Computed substitution effects in a nanobody against the helical face of TnpV

The binder covers a mostly helical surface of its target, the TnpV protein from Eubacteriales; the sequence used may be one domain of the full protein. This surface is mixed in character. Arginines and glutamates supply charge of both signs, isoleucines and a leucine supply greasy patches between them, and the chain's C-terminal end lies at one edge. A good binder therefore has to bury hydrophobic side chains while keeping its own charges away from like charges. The binder is a nanobody, a single antibody domain that makes contact mainly through three loops, CDR1, CDR2 and CDR3. All structures here are models, and whether a substitution helps or hurts binding is likewise a computed prediction that no experiment has checked.

Target sequence: MAQNLTYTRCGDYLIPDIQLNHTSDKPLGKYGRMRRAFLVENNPILLDDMILTGTLFPHLWEIDETARRRVKQIMTELLEKNPAPDKVIQQLAWMQHMSSLKSQAEEIVNAELIFG

Starting nanobody sequence: QVQLQESGGGLVAAGGSLRLSCAASGNLILYPGVGWYRQAPGKERELVASINWEGRTNYADSVKGRFTISRDNAKNTVYLAMASLKPEDTAVYYCAAARRLVFGGRYYRESDYDYWGQGTQVTVSS

The predicted pose of the binder on its target:
Amino acid sequence: MAQNLTYTRCGDYLIPDIQLNHTSDKPLGKYGRMRRAFLVENNPILLDDMILTGTLFPHLWEIDETARRRVKQIMTELLEKNPAPDKVIQQLAWMQHMSSLKSQAEEIVNAELIFG
Amino acid sequence: QVQLQESGGGLVAAGGSLRLSCAASGNLILYPGVGWYRQAPGKERELVASINWEGRTNYADSVKGRFTISRDNAKNTVYLAMASLKPEDTAVYYCAAARRLVFGGRYYRESDYDYWGQGTQVTVSS
Repeated sequence: MAQNLTYTRCGDYLIPDIQLNHTSDKPLGKYGRMRRAFLVENNPILLDDMILTGTLFPHLWEIDETARRRVKQIMTELLEKNPAPDKVIQQLAWMQHMSSLKSQAEEIVNAELIFG
Repeated sequence: QVQLQESGGGLVAAGGSLRLSCAASGNLILYPGVGWYRQAPGKERELVASINWEGRTNYADSVKGRFTISRDNAKNTVYLAMASLKPEDTAVYYCAAARRLVFGGRYYRESDYDYWGQGTQVTVSS
């Protein structure tokens, strides 16, 4: 237990990386980490409340899972409206197209989920 | 930021049907939650139906089995199909769109909606 204990800095606090109300071994993904960083900088009162009530990690986990599913759904719809060029013939154009749509989808989800 | 315009309201006899449409001025994919609310004179505005980005629907008990909400992101339109209309369905119907996701499997609440249409009158004669 103690050999595996790590800490995350949140403002003037060090928070142990022990999951409260833990129901899964899955690590926190990028959207959950982005949400945590946002709370540290923009709403430390809410962050403190979630730490004290043991709801922070469940919240970050749910953000992470929901954001992944939502990005996938948005990508599907964006590709339907904006078909990619041929991957084999126009590989560079295909990569640029996919990256542009992915950036758009992530911007949408960030506004819907993390910064709200 | 988005403009919502309802259409399809009017006068209909009890037992009749109507289909309301809500046209969004922007890309409906940006609004993970959309819904229909209604307000009769002298009453509070109440939920009729909502639908989220995954297609999960919620209906007021008073309209279950009679009304169907749907969304078509390609056409930027939300629909409310109303059947077996009753005089108590008489109200102004409002379309609403939410910019934010909701969590924990809960449904959208009235306070979650950021944008509202001007409303369309539905009158059901007895």

Residues are counted sequentially along each chain, not by an antibody numbering scheme. In the starting model, CDR1 of the binder places Ile29 against target Ile74 and Glu77, with a backbone hydrogen bond from Ile29 to target Arg70. Its neighbour Leu30 sits on target Ile108, and Pro32 on target Glu112. In CDR2, binder Trp53 lies across target Arg69, Arg70 and Gln73, while binder Glu54 forms a salt bridge with target Arg69. Binder Asn73, in the framework, hydrogen-bonds to target Glu77. In CDR3, binder Arg100 rests on target Gly116, Leu101 on Arg70 and Glu112, and Phe103 on Ile63 and Leu113, while the backbone of Gly104 hydrogen-bonds to Glu62. Each mutant below carries one substitution made in the current lead, which at first is the starting design and changes only when a mutant is predicted to be better.

The first mutant carries G105L, in CDR3. The substitution is predicted to be harmless, ranking level with the current lead, which stays in place. Gly105 has only a glancing contact with target Glu62, and Leu105 finds no lasting contact at all. With so little at stake before or after, a neutral result is unsurprising.

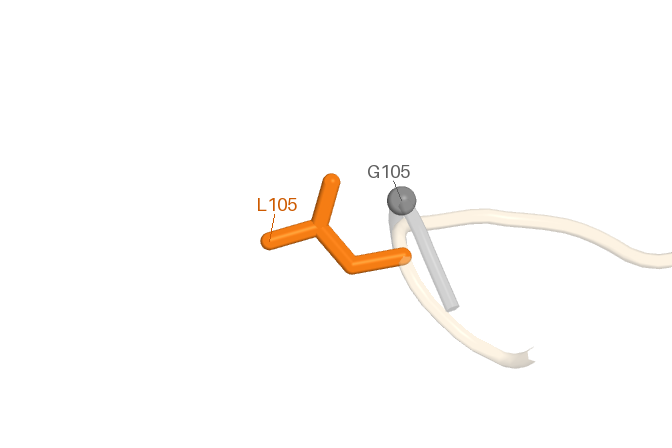
Close-up of G105L, with the old side chain in gray and the new one in orange; no target residue is close enough to be drawn. Each close-up shows one of several predicted models, with close polar atoms joined by dashes; the text counts only contacts that most of the models share.

P32L changes the CDR1 proline that sits on target Glu112. Predicted affinity decreases by a large margin, and the starting design remains the lead. The model no longer settles on a dependable placement, so the contacts of Leu32 cannot be described. Leucine is also hydrophobic, so lost greasiness is a poor explanation; losing proline's rigid ring may matter more.

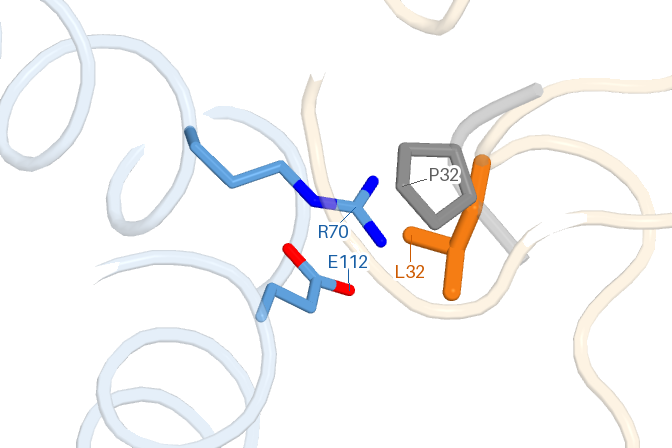
Close-up of P32L, with the mutant laid onto the earlier design's pose and target Arg70 and Glu112 drawn.

N27Y, near the start of CDR1, comes next. In silico this mutant performs about as well as the current lead, which is kept. Asn27 only grazes target Lys81, and Tyr27 holds no steady contact. Elsewhere, the backbone of binder Trp53 picks up a hydrogen bond to target Gln73, but the gain brings no clear predicted benefit.

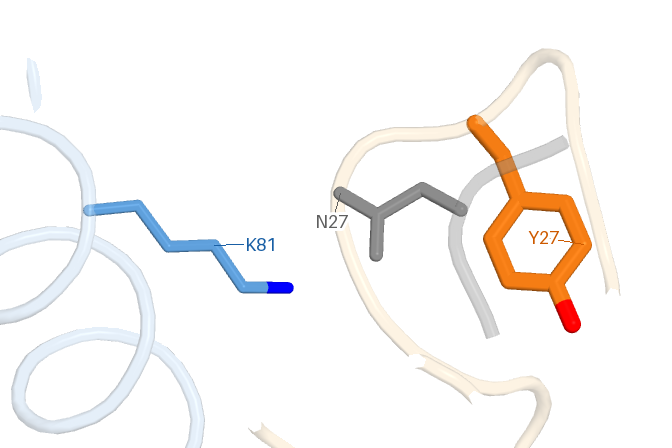
Close-up of N27Y, with target Lys81 drawn.

R100Q replaces a CDR3 arginine that rests on target Gly116. It is predicted to be strongly harmful and is not carried forward. No reliable placement emerges for the mutant. Glutamine is shorter and uncharged, so lost reach or lost positive charge could be responsible, and this single variant cannot separate the two.

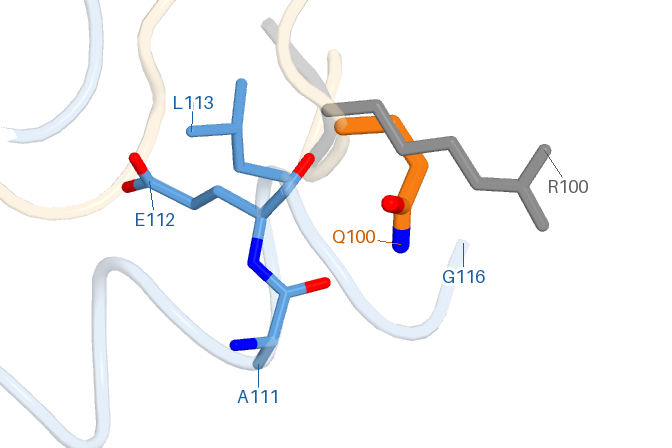
Close-up of R100Q, with the mutant laid onto the earlier design's pose and target Ala111, Glu112, Leu113 and Gly116 drawn.

W53S acts on the CDR2 tryptophan. The mutant underperforms the current lead in silico, and by a wide margin, so the lead is unchanged. Trp53 spreads over target Arg69, Arg70 and Gln73; with Ser53 the modelled complex loses its definition. Serine is far too small to cover the same area, which probably accounts for much of the loss.

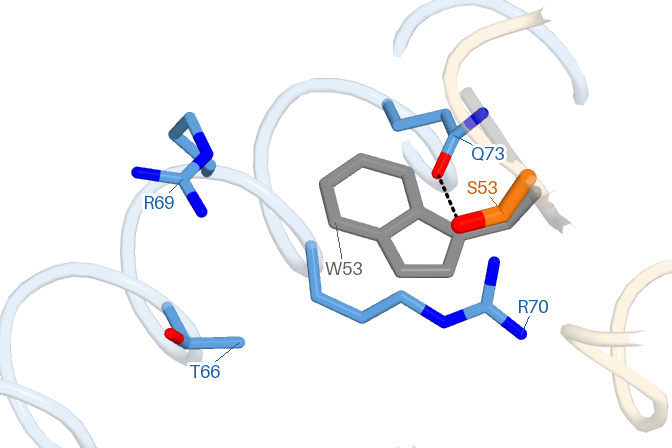
Close-up of W53S, with target Thr66, Arg69, Arg70 and Gln73 drawn.

P32S returns to the CDR1 proline. It is predicted to be harmful, though less severely than P32L, and the lead stands. Here the placement can be read: Ser32 makes only light contact with target Arg70 and Glu112, where Pro32 sits firmly on Glu112. Binder Arg100 also loses its contact with target Gly116. The small polar side chain appears to offer less to hold on to than the proline ring.

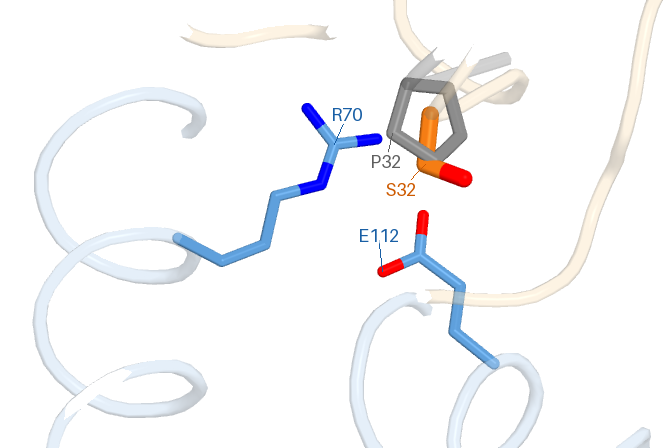
Close-up of P32S, with target Arg70 and Glu112 drawn.

F103K puts a charged side chain in place of a CDR3 phenylalanine. Predicted affinity decreases, and the mutant is set aside. Phe103 is buried against target Ile63 and Leu113, whereas Lys103 has no steady partner, and the nanobody adopts a different pose. A likely reason is that a positive charge is a poor substitute for an aromatic ring in a greasy pocket.

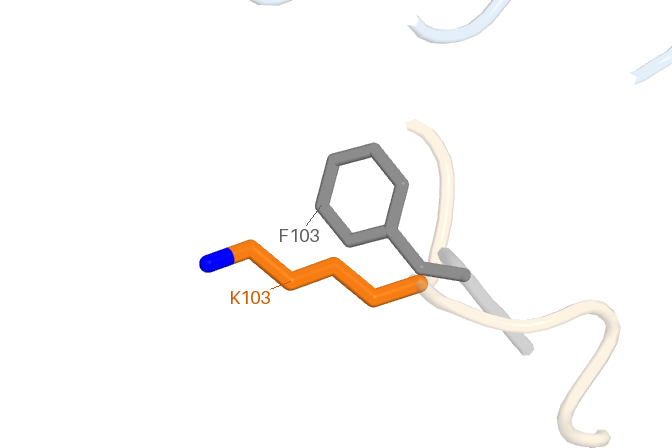
Close-up of F103K, with the old binder laid onto the new pose; no target residue is close enough to be drawn.

W53I tests a hydrophobic but non-aromatic side chain in CDR2. This substitution is predicted to be very harmful, and the lead does not change. The contacts of Trp53 with target Arg69, Arg70 and Gln73 give way to an uncertain model. Isoleucine keeps the greasiness but not the broad aromatic surface, which suggests that greasiness alone is not enough here.

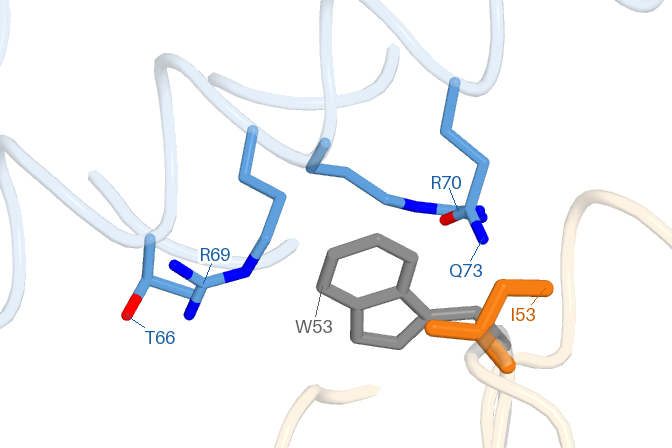
Close-up of W53I, with target Thr66, Arg69, Arg70 and Gln73 drawn.

P32G removes the side chain altogether at the CDR1 position facing target Glu112. The mutant falls far behind the current lead in silico and is dropped. Its placement is not trustworthy enough to list contacts. Glycine is the most flexible residue and proline the most rigid, so a loosened loop is a plausible cause.

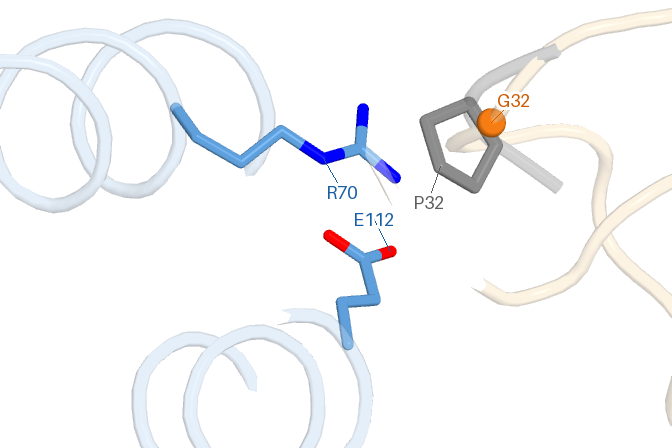
Close-up of P32G, with the mutant laid onto the earlier design's pose and target Arg70 and Glu112 drawn.

W53E places an acidic side chain beside target Arg69 and Arg70. Predicted affinity decreases sharply, and the lead is retained. On charge alone, glutamate might look well suited to two arginines, yet the model finds no convincing placement for it. The opposite charge apparently does not make up for the lost aromatic surface of Trp53.

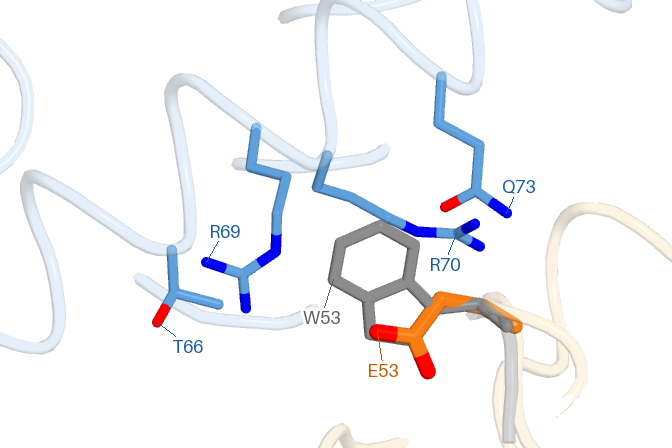
Close-up of W53E, with target Thr66, Arg69, Arg70 and Gln73 drawn.

R99T alters a CDR3 arginine beside Arg100. It is predicted to be strongly harmful, and the lead stays as it is. Arg99 has no more than a passing contact with target Glu112, and the mutant's own placement is unclear. The loss of a positive charge near an acidic residue may contribute, but so slight a contact does not really explain so large an effect.

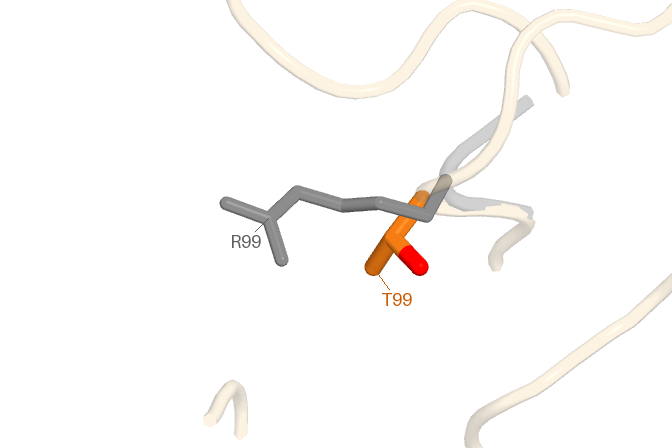
Close-up of R99T, with the mutant laid onto the earlier design's pose; no target residue is close enough to be drawn.

P32R brings a long, positively charged side chain to the CDR1 proline position. In silico it underperforms the current lead by a large margin and goes no further. The contact of Pro32 with target Glu112 is replaced by an unresolved model. Arginine could in principle attract that glutamate, so the result again hints that proline's compact, rigid shape counts for more than charge.

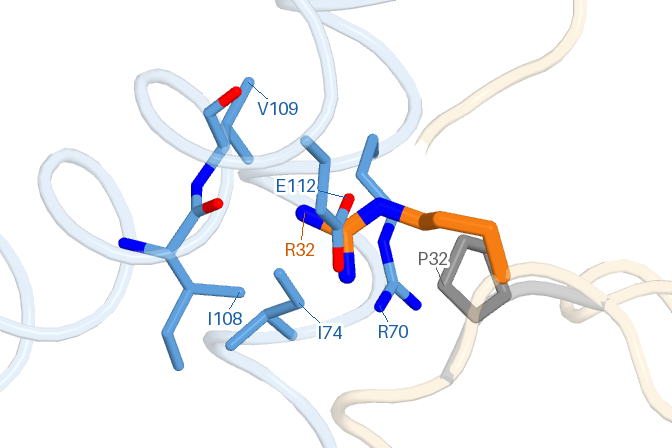
Close-up of P32R, with the mutant laid onto the earlier design's pose and target Arg70, Ile74, Ile108, Val109 and Glu112 drawn.

L30N exchanges a CDR1 leucine for a polar residue. The predicted effect is very harmful, and the lead is kept. Leu30 sits on target Ile108, one greasy side chain against another, and with Asn30 the model gives no firm placement. Asparagine is a poor match for isoleucine, which likely weakens this contact.

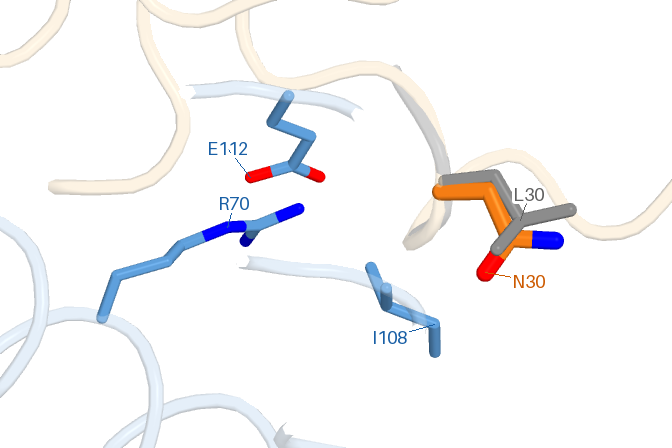
Close-up of L30N, with the mutant laid onto the earlier design's pose and target Arg70, Ile108 and Glu112 drawn.

I29D introduces a negative charge next door in CDR1. Predicted affinity decreases greatly, leaving the lead untouched. Ile29 packs against target Ile74 and Glu77, and its backbone hydrogen-bonds to target Arg70; none of this can be confirmed for Asp29, whose model is unreliable. An acidic side chain beside an isoleucine and a glutamate is probably unwelcome on both counts.

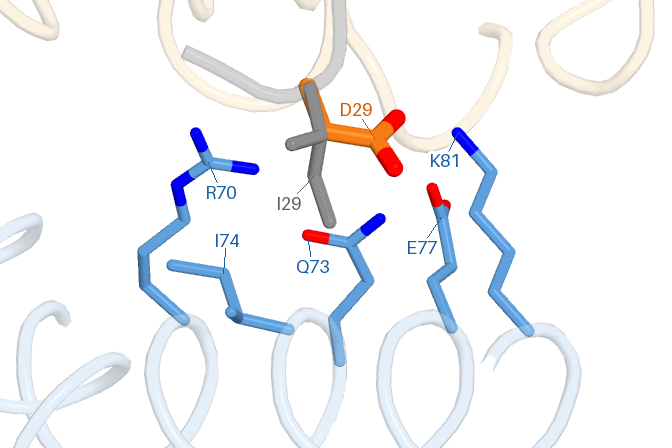
Close-up of I29D, with the mutant laid onto the earlier design's pose and target Arg70, Gln73, Ile74, Glu77 and Lys81 drawn.

P32I offers a branched hydrophobic side chain at the CDR1 proline. It is predicted to be far worse than the current lead and is not adopted. Once more, the contact with target Glu112 dissolves into an uncertain model. Like leucine, isoleucine is greasy but lacks the ring, which fits the view that rigidity matters at this position.

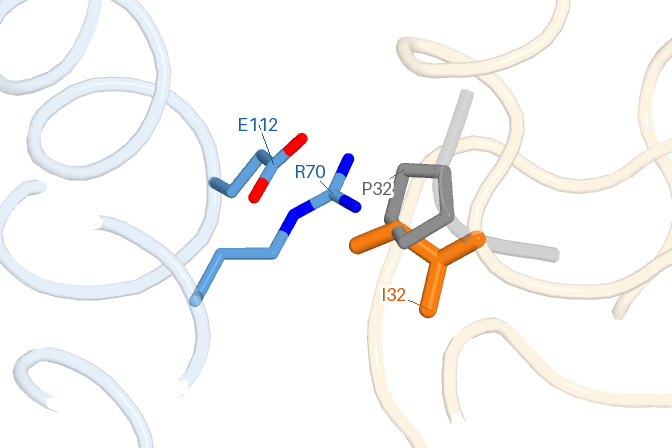
Close-up of P32I, with target Arg70 and Glu112 drawn.

L101I swaps one CDR3 aliphatic side chain for another of the same size but different branching. The mutant outperforms the current lead in silico and becomes the new lead. Leu101 touches target Arg70 and Glu112; Ile101 touches both and adds Thr66 and Leu113, along with a backbone-to-backbone hydrogen bond to Glu112. Binder Arg100 gives up its contact with target Gly116, a loss the prediction evidently tolerates. The branched shape of isoleucine may simply fit this spot better.

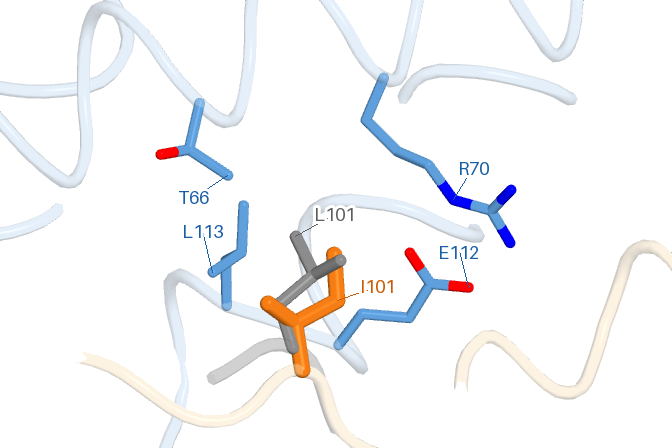
Close-up of L101I, with target Thr66, Arg70, Glu112 and Leu113 drawn.

V102P is built on that lead, so it also carries Ile101. The substitution is predicted to be helpful, and the double mutant becomes the current lead. The contacts do not explain why. Neither Val102 nor Pro102 has a steady contact with the target, and two neighbouring interactions disappear: the hydrogen bond from the Arg100 side chain to the backbone of target Phe115, and the contact of Ile101 with target Thr66. One possibility is that proline stiffens CDR3 in a favourable shape.

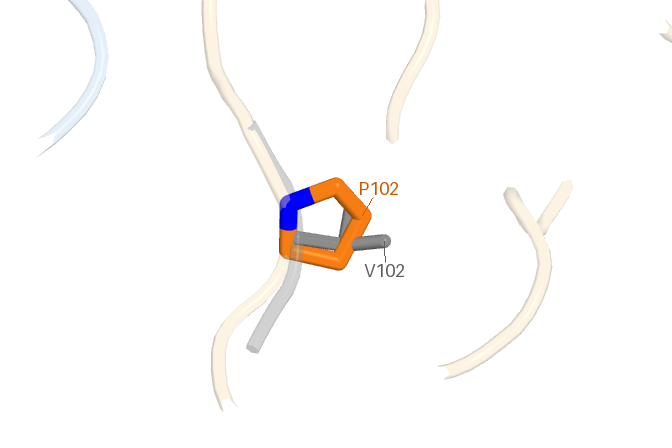
Close-up of V102P; no target residue is close enough to be drawn.

I101L puts leucine back at position 101 while Pro102 stays. Predicted affinity decreases by a large margin, and the lead with Ile101 and Pro102 is kept. Leu101 retains the backbone hydrogen bond to target Glu112 and its packing on Glu112 and Leu113, but loses Arg70. Binder Arg100 gains a contact with Glu112, which does not rescue the mutant. As the two side chains are equal in size and greasiness, the difference probably lies in shape.

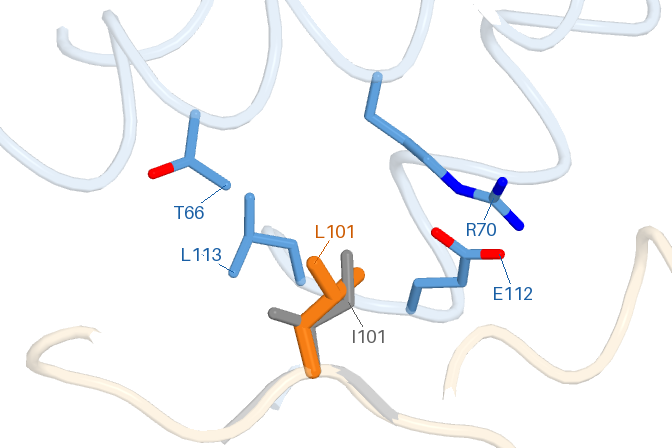
Close-up of I101L, with target Thr66, Arg70, Glu112 and Leu113 drawn.

The best design overall is thus the starting nanobody with L101I and V102P, and it is predicted to be far better than the starting design. Its modelled interface is confident. The CDR1 and CDR2 contacts match those of the start, Ile101 holds target Arg70, Glu112 and Leu113, and Phe103 reaches His59 as well as Ile63 and Leu113.

Final nanobody sequence: QVQLQESGGGLVAAGGSLRLSCAASGNLILYPGVGWYRQAPGKERELVASINWEGRTNYADSVKGRFTISRDNAKNTVYLAMASLKPEDTAVYYCAAARRIPFGGRYYRESDYDYWGQGTQVTVSS

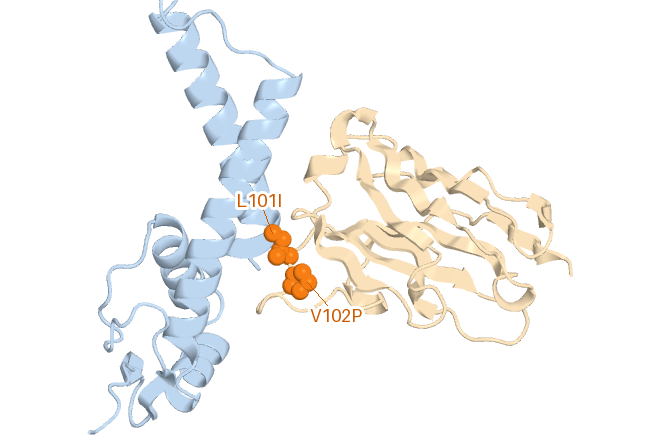
The whole final complex, with the target in pale blue, the binder in pale orange, and the side chains that differ from the start shown as orange spheres.

Taken together, the predictions favor a binder that meets this helical face with a few well-shaped, mostly hydrophobic side chains. At position 53, they favor tryptophan across target Arg69, Arg70 and Gln73: small, aliphatic and acidic replacements all fail badly, so neither greasiness nor opposite charge stands in for the broad aromatic ring. At position 32, they favor proline against target Glu112. Leucine, isoleucine, glycine and arginine are all far worse, and serine is worse by less, which points to the rigid ring rather than to size or charge. Positions 29 and 30 appear to need aliphatic side chains facing target Ile74 and Ile108, and the one polar or acidic replacement tried at each is strongly disfavored. Position 103 favors an aromatic residue near target Ile63 and Leu113, and lysine is to be avoided there.

In the rest of CDR3, isoleucine is preferred over leucine at position 101, both in the starting design and beside Pro102. Proline at 102 is favored without touching the target, a reminder that a loop residue can matter without direct contact, although it is tested only alongside Ile101. Arginine appears worth keeping at positions 99 and 100, but each rests on a single failed replacement and the reason is unclear. Positions 27 and 105, at the margin of the interface, tolerate the one change tried at each and offer little predicted gain. Binder Glu54, Asn73 and Gly104 make polar contacts with target Arg69, Glu77 and Glu62; no substitution tests them, so the case for keeping them rests on the modelled contacts alone.